Design review of a minibinder against a DUF2190 family protein

The target is a DUF2190 family protein from Alphaproteobacteria, or possibly one domain of it: MAATHFSGPVQAGTKKDADQTGAANIGSVLLTQTLTLTQNGTTAVTAAFVLPANSQIVGFNVDTVTAWNSGTSDTLTIGTAAAGSQYVGGVSVATAARAAISYTAAELLAMSNIGVNTTVDVTVTPVGTAATAGTTIVTIEYIQAAQ

The starting design is a 67-residue minibinder: SKLKYKFPEPQIPMPTDPNVKQSVRFIFEFEDGPIKIADLELDSNLTDEEAQKELREFLEELLKELQ

Predicted complex (target, then binder):
């Protein structure tokens, strides 16, 4: 379903970049992908975003709608492979809330330049008994370098 | 009003997982005028080619409306 075209008044004009010095004058294009992870008992759950080459990851939202209930832990990671943590190291999804995410310097570096077409794997790893509940929505926000 | 920026066509590889949803937000800034925002949500069943075409057509239509 297409979104609305515009949110405000349209004014006529022509593009000019006479005030630009040094760098290319590129408009903002924010891209998002959203996925949902649902508990699968004792089995870890992985889903993947796909990013094109020359992306910069702005960040992730991890929103747990229904708390996962494996007992010992229910941990979400985001990385370059299933159970990987190159972008987000271990946040709990055992509480129905938005996770607080703090990125390490290494994670920020990994997010800063996606040089090749890449999958970004989101994994929830349960520990304990078989989960009977758990739903988490993950959103990636990213931008692309100008061509 | 004049746009302050050029708008590149982003690359839109589509995930194979139908639960992954993708959207694009264009933010148009003008030298003397309000900021305008346009959102495109892409159907999850599109191929890469179809998604890229849909985005291209959406951007072309927006640019006509902005002149």
């Amino acid at each position: 379903m297409a979104a609305t075209h515009f949110s405000g008044p349209v004014q006529a004009g022509t593009k000019k970049d006479a005030d630009q010095t040094g760098a290319a004058n590129i408009g903002s294009v924010l891209l998002t992908q959203t996925l949902t992870l649902t508990q699968n008992g004792t089995t870890a759950v992985t889903a993947a975003f796909v990013l094109p080459a020359n992306s910069q990851i702005v960040g992730f939202n991890v929103d747990t709608v229904t708390a996962w209930n494996s007992g010992t832990s229910d941990t979400l990671t985001i990385g370059t492979a299933a159970a990987g943590s190159q972008y987000v190291g271990g946040v709990s999804v055992a509480t129905a809330a938005r996770a607080a995410i703090s990125y390490t310097a290494a994670e920020l570096l990994a997010m800063s330049n996606i040089g090749v077409n890449t999958t970004v794997d989101v994994t929830v790893t349960p520990v304990g008994t078989a989960a009977t509940a758990g739903t988490t929505i993950v959103t990636i926000e990213y931008i692309q370098a100008a061509q | 009003s004049k746009l302050k920026y050029k708008f590149p066509e982003p690359q839109i590889p589509m995930p194979t997982d139908p639960n992954v949803k993708q959207s694009v937000r264009f933010i148009f800034e003008f030298e003397d005028g309000p900021i305008k925002i346009a959102d495109l949500e892409l159907d999850s069943n599109l191929t890469d080619e179809e998604a890229q075409k849909e985005l291209r057509e959406f951007l072309e239509e927006l640019l006509k409306e902005l002149q």

The site centers on a target strand running from Val29 to Thr36. The binder's first strand pairs with it, with backbone hydrogen bonds from Lys21, Ser23 and Arg25 to target Thr34, Thr32 and Leu30. The binder's long N-terminal loop lies along target Asn25 to Gly27, crosses Val29 and Leu31, and reaches Val50 and Pro52.

Every structure and outcome here is a computed prediction, not a laboratory measurement. Each candidate is built on and compared with the baseline, the best design so far.

The first candidate combines F7A and D39Q. Loop residue Phe7 rests on target Gly27, while Asp39, in the second strand, has no steady target contact. Here the pair lowers predicted binding and is dropped. No reliable pose emerges; losing the ring may cost packing, but either substitution could be responsible.

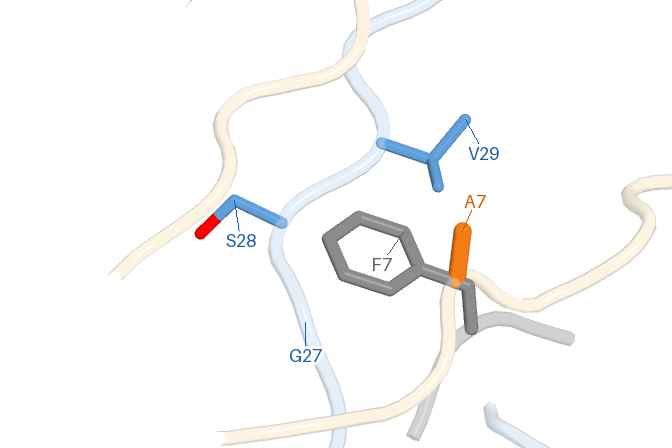
F7A is overlaid on the earlier pose near target Gly27, Ser28 and Val29, with the old side chain gray, the new one orange and the target blue. In every panel, a dashed line is a polar contact in that particular model; only those that persist from model to model count as bonds in the text.

Y5H and P34L replace a loop tyrosine lying against target Asn25, Ile26 and Gly27 and a second-strand proline with no regular partner. Predicted affinity stays put, and so does the baseline. The pose shifts, and His5 packs against and hydrogen-bonds to target Asn25, perhaps making up for its smaller footprint.

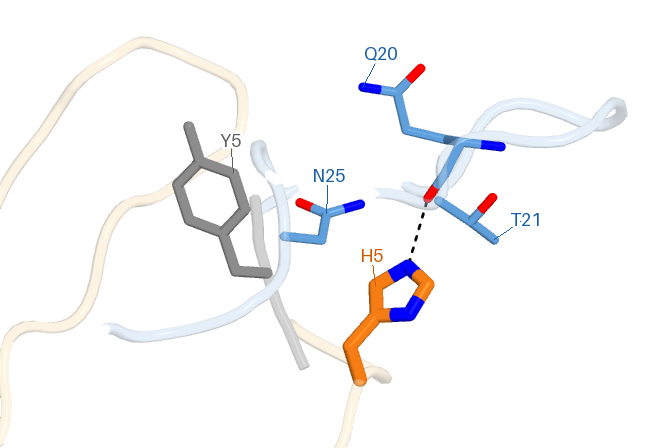
Y5H is shown in the new pose near target Gln20, Thr21 and Asn25.

L62I alters a helix residue that only grazes target Phe6. The variant is predicted to preserve affinity and is not adopted. Its pose is uncertain, though a conservative swap at a marginal contact would plausibly matter little.

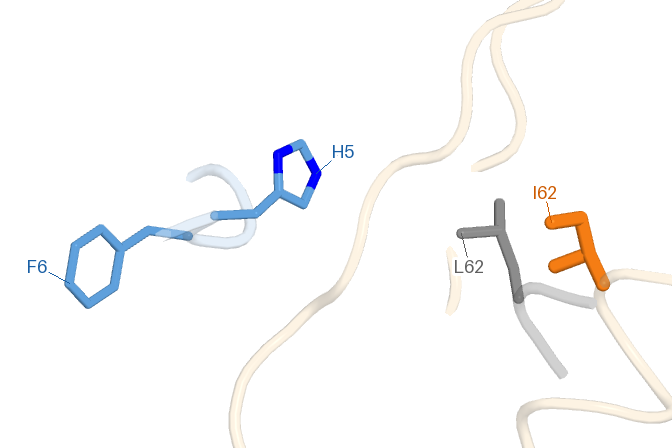
L62I is shown with target His5 and Phe6.

P10N replaces the loop proline that sits on target Val29 and Leu31. Modelled recognition is poorer, so proline stays. The new contacts are unresolved, but a polar amide probably suits this hydrophobic patch less well and leaves the loop more flexible.

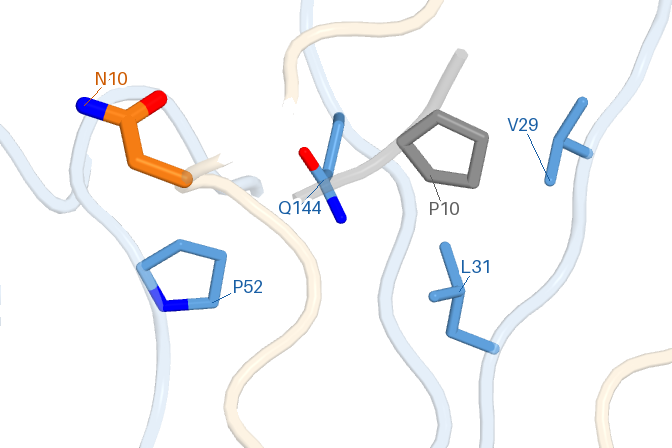
P10N is overlaid on the earlier pose beside target Val29, Leu31, Pro52 and Gln144.

L3E puts a charge at a loop position with no lasting target contact. It seems to leave predicted complex formation unaffected and is set aside. Glu3 finds no partner either, and binder Phe58 gains a contact with target Thr4 to no evident benefit.

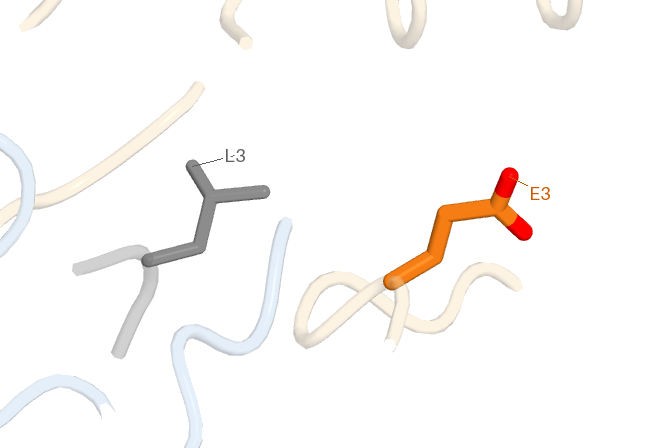
L3E is shown in the new pose, with no target residue close enough to draw.

K2A and Q22D change a loop lysine with no steady partner and a strand glutamine that hydrogen-bonds to target Gln33 and Tyr142. Together they lower computed binding and are discarded. There is no dependable pose, but the shorter aspartate, which has no side-chain donor, may be unable to keep glutamine's bonds.

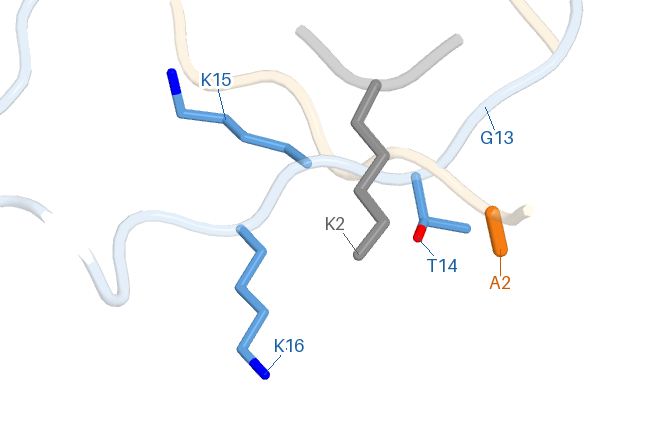
K2A is overlaid on the earlier pose near target Gly13 to Lys16.

S1L changes the binder's first residue, which does not consistently touch the target. Affinity is expected to stay about level, and Ser1 remains. The pose is uncertain, so nothing shows whether leucine finds a surface to cover.

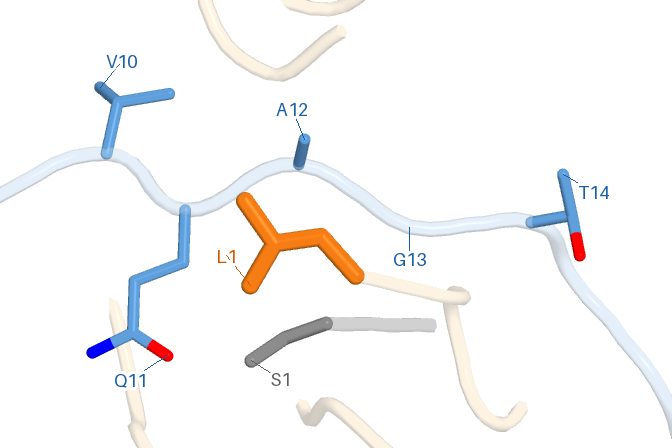
S1L is overlaid on the earlier pose near target Val10 to Thr14.

Y5P removes the ring lying on target Asn25 to Gly27, while S23Y replaces a serine bonded to target Thr32 through both backbone and side chain. The candidate is predicted to be affinity-lowering and is dropped. It cannot be placed confidently. Proline might distort the loop, or tyrosine might forfeit serine's side-chain bond.

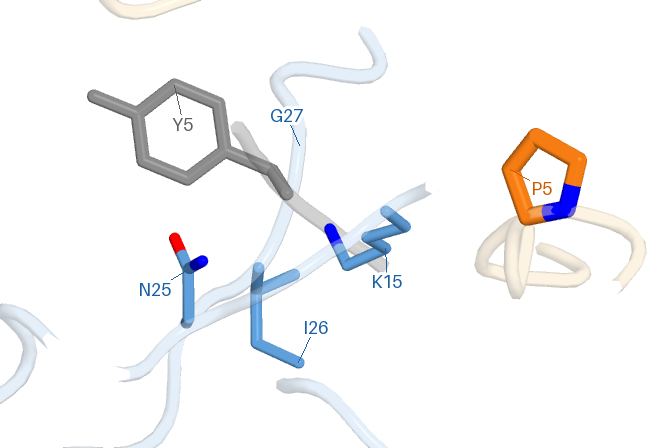
Y5P is overlaid on the earlier pose beside target Lys15, Asn25, Ile26 and Gly27.

K36Y replaces a second-strand lysine that leans on target Phe6. Modelled recognition is intact, and the baseline stands. The pose shifts and Tyr36 has no steady contact, suggesting that the lysine's packing is dispensable.

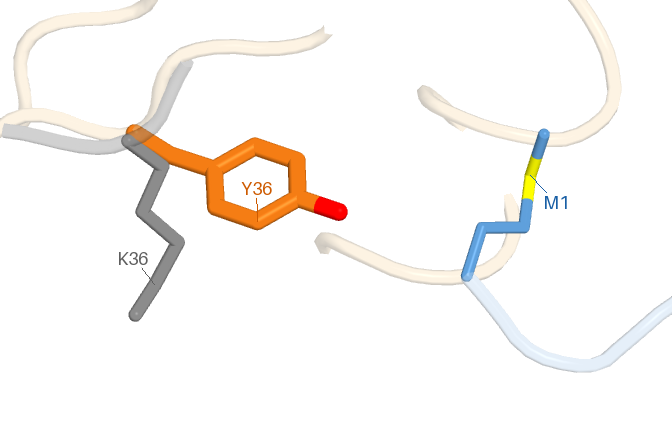
K36Y is shown in the new pose with target Met1.

D39K reverses the charge of the second-strand aspartate, which has no regular target partner. It seems to disfavor complex formation in the model and is not kept. No clear pose results, and contacts do not explain the loss. Both candidates that remove Asp39 fare worse, so its charge or its role in the fold may matter.

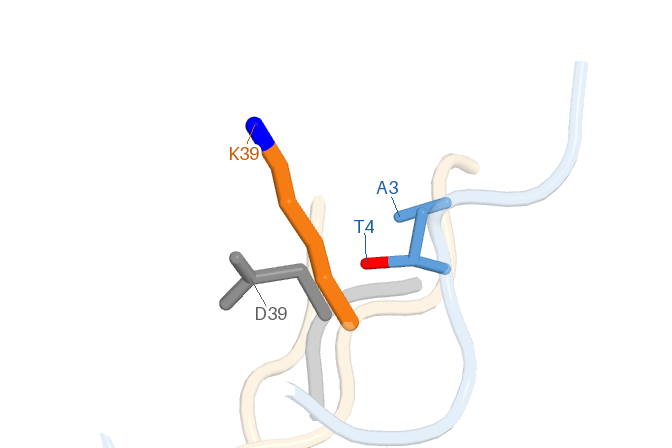
D39K is overlaid on the earlier pose near target Ala3 and Thr4.

P13F replaces the loop proline resting on target Val50 and Pro52. Here the substitution raises predicted binding, and the candidate becomes the baseline. Phe13 keeps both contacts and adds target Leu51 and Asn117, so the larger ring probably covers this mostly hydrophobic patch more fully. The pose also shifts, and binder Asn19 and Gln22 gain hydrogen bonds to the backbone of target Thr36 and Thr32, respectively.

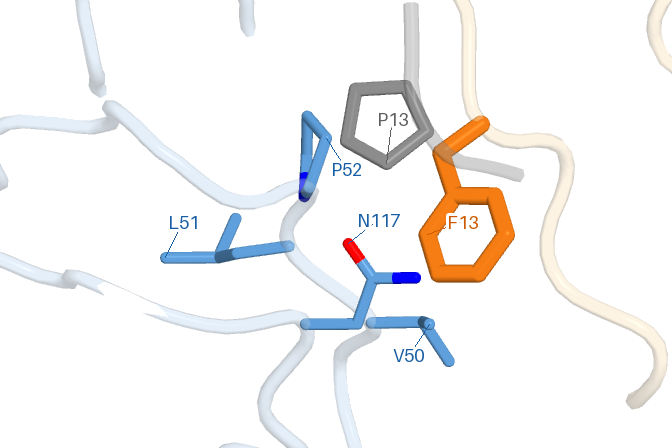
P13F is shown with target Val50, Leu51, Pro52 and Asn117.

I12W and R25W replace a loop isoleucine that brushes target Leu31 and the strand arginine paired with target Leu30. Predicted affinity decreases sharply, and neither is retained. No trustworthy pose is available, but either bulky indole could crowd the paired strands.

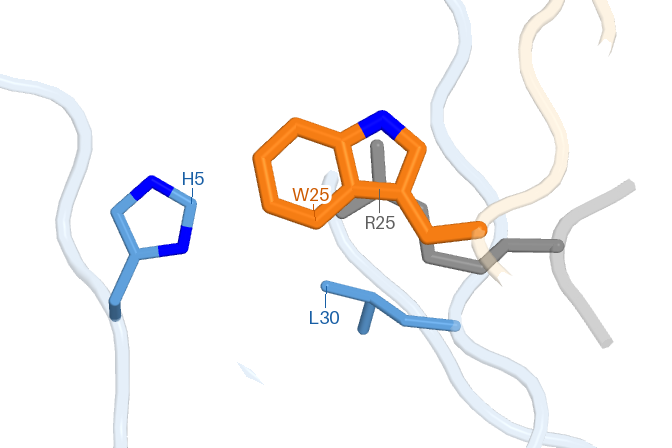
R25W is shown with target His5 and Leu30.

N19W and E31W alter two loop residues: Asn19 bonds to the backbone of target Thr36, and Glu31 forms a salt bridge with target Lys16. The variant is predicted to be strongly affinity-lowering and is discarded. Its pose is unresolved. Tryptophan offers neither the small amide nor the negative charge, so one or both polar links are probably lost.

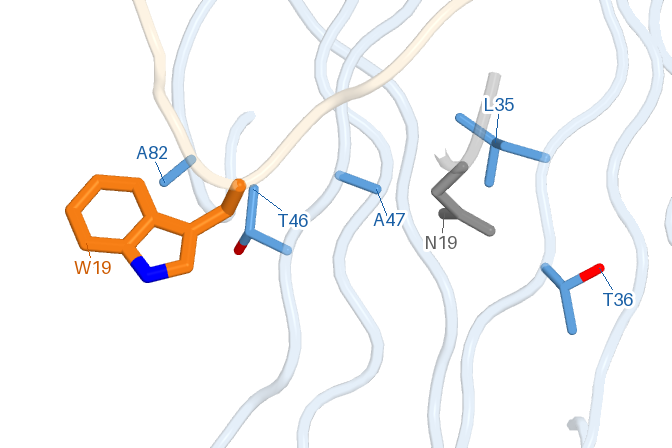
N19W is overlaid on the earlier pose near target Leu35, Thr36, Thr46 and Ala47.

P15H changes a loop proline in light contact with target Gln33 and Val50. Computed recognition is poorer, and Pro15 stays. Yet His15 hydrogen-bonds to the backbone of target Ala48 and Val50 and packs against Phe49 and Val50, while binder Pro8, Ser23 and Val24 also gain contacts. Binder Asn19 and Gln22 lose their bonds to the target backbone, which, with the loss of proline's rigidity, may outweigh those gains.

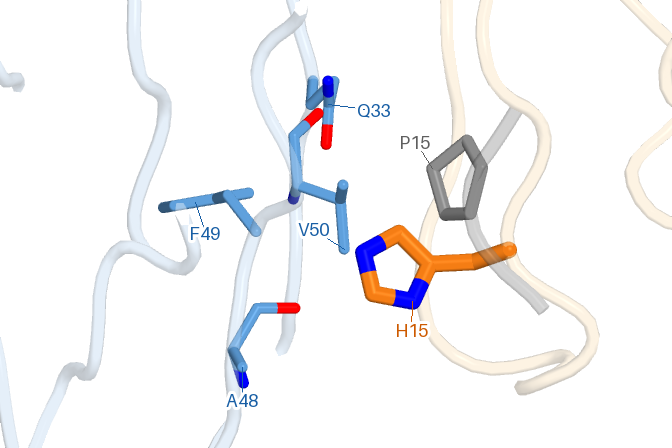
P15H is shown with target Gln33, Ala48, Phe49 and Val50.

V20L and K21H replace a loop valine packed against target Gln33, Leu35 and Phe49 and the lysine paired with target Thr34. The pair is predicted to disfavor complex formation and is dropped. His21 keeps the pairing, while Leu20 trades target Phe49 for Thr34. In the shifted pose, binder Val24 gains target Leu31, but binder Asn19 and Gln22 lose their bonds to the target backbone and Ile27 leaves target Ser28. The strand may simply be seated less well.

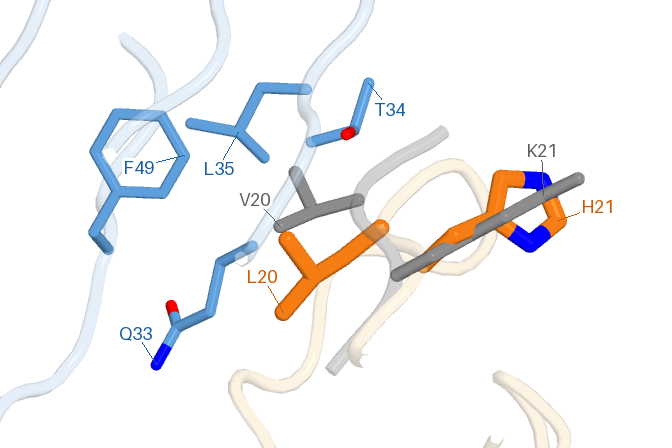
V20L and K21H are shown in the new pose with target Gln33, Thr34, Leu35 and Phe49.

I12L and K21R change the isoleucine that grazes target Leu31 and the lysine opposite target Thr34. They raise modelled binding, and both join the baseline. Their own contacts are unchanged, but binder Pro8 now packs against target Val29, and binder Pro15 against target Val50. The benefit may come from a better-settled loop, though neither substitution can be credited alone.

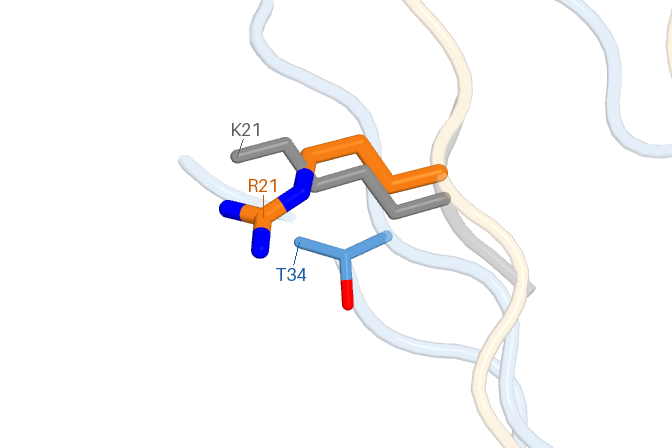
K21R is shown with target Thr34.

F7Y and P8I alter neighbors in the loop, where Phe7 now covers target Gly27, Ser28 and Val29 and Pro8 meets target Val29. Predicted affinity increases greatly, and both are carried forward. The pose shifts, leaving Tyr7 on target Gly27 and Ile8 just brushing target Ile26 and Val29. These lighter contacts do not explain the gain; a more favorable loop conformation is one possibility.

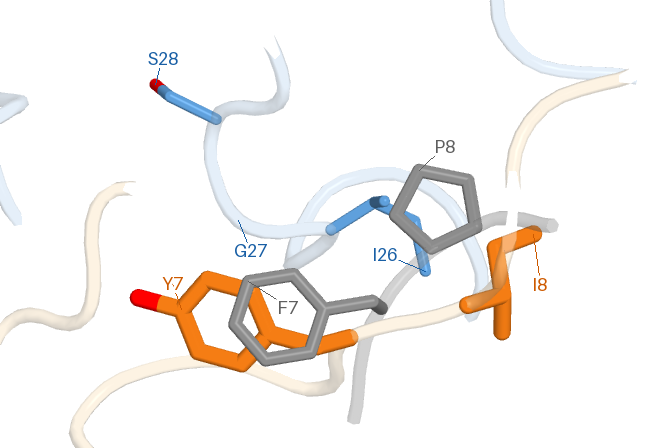
F7Y and P8I are shown in the new pose with target Ile26, Gly27 and Ser28.

V24L and F58W enlarge a strand valine that skims target Val29 to Leu31 and a helix phenylalanine with no steady target contact. The variant is computed to lower affinity steeply and is not kept. Leu24 packs against target Val29 and Leu31, Trp58 finds no partner, and binder Asn19 loses its bond to target Thr36. The added bulk may disturb the binder's core or the seating of its strand.

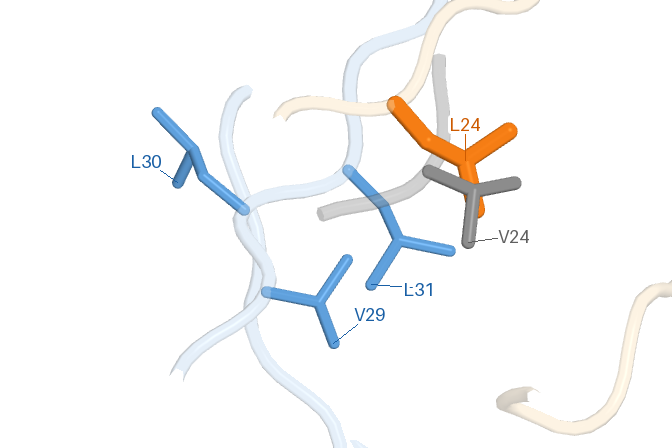
V24L is shown with target Val29, Leu30 and Leu31.

Y5T and M14Y replace the tyrosine spanning target Thr14 and Asn25 to Gly27 and a loop methionine that just reaches target Val50. Predicted recognition is far poorer, and the baseline holds. No reliable pose is found. With histidine tolerated and both the proline and threonine candidates worse, binder position 5 may need an aromatic ring, although each of those candidates carries a second substitution.

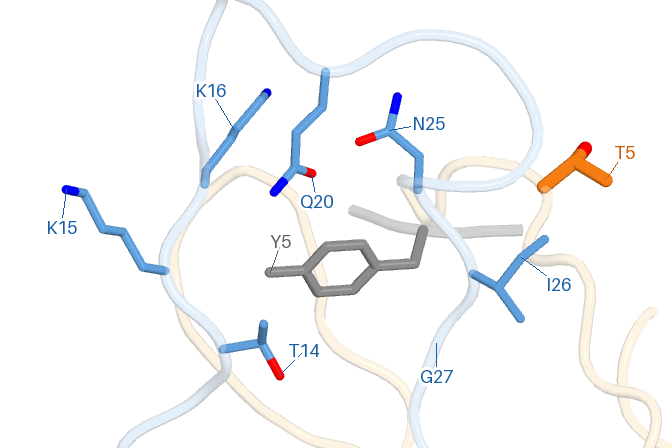
Y5T is overlaid on the earlier pose near target Thr14, Asn25, Ile26 and Gly27.

The best design carries F7Y, P8I, I12L, P13F and K21R. Its interface is modelled with confidence, and it is predicted to bind far better than the start: SKLKYKYIEPQLFMPTDPNVRQSVRFIFEFEDGPIKIADLELDSNLTDEEAQKELREFLEELLKELQ

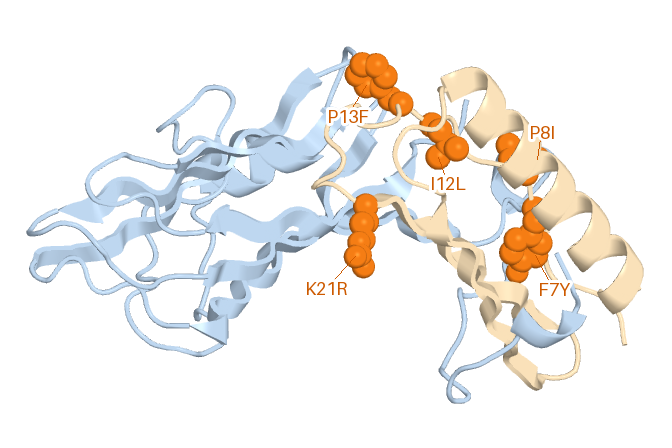
The final complex shows the target in pale blue and the binder in pale orange, with side chains that differ from the start as orange spheres.

The predictions favor a binder that pairs backbone to backbone with this target, through binder positions 21, 23, 25 and 27 along target Thr34 to Ser28, and through position 6 at target Asn25 and Gly27. Amide side chains appear to secure that pairing, with binder Asn19 bonding to target Thr36 and binder Gln22 to target Thr32, Gln33 and Tyr142.

In the binder's loop, the clearest preferences are phenylalanine at 13, for the patch around target Val50 and Pro52, and proline over the polar alternatives tried at 10 and 15. An aromatic ring at 5 is a more tentative preference. Tyr7 with Ile8, and Leu12 with Arg21, are supported only as pairs. The predictions also favor keeping Asp39 and, on the evidence of paired substitutions, avoiding aspartate at 22, larger side chains at 20, 23 and 24, and tryptophan at 12, 19, 25, 31 and 58.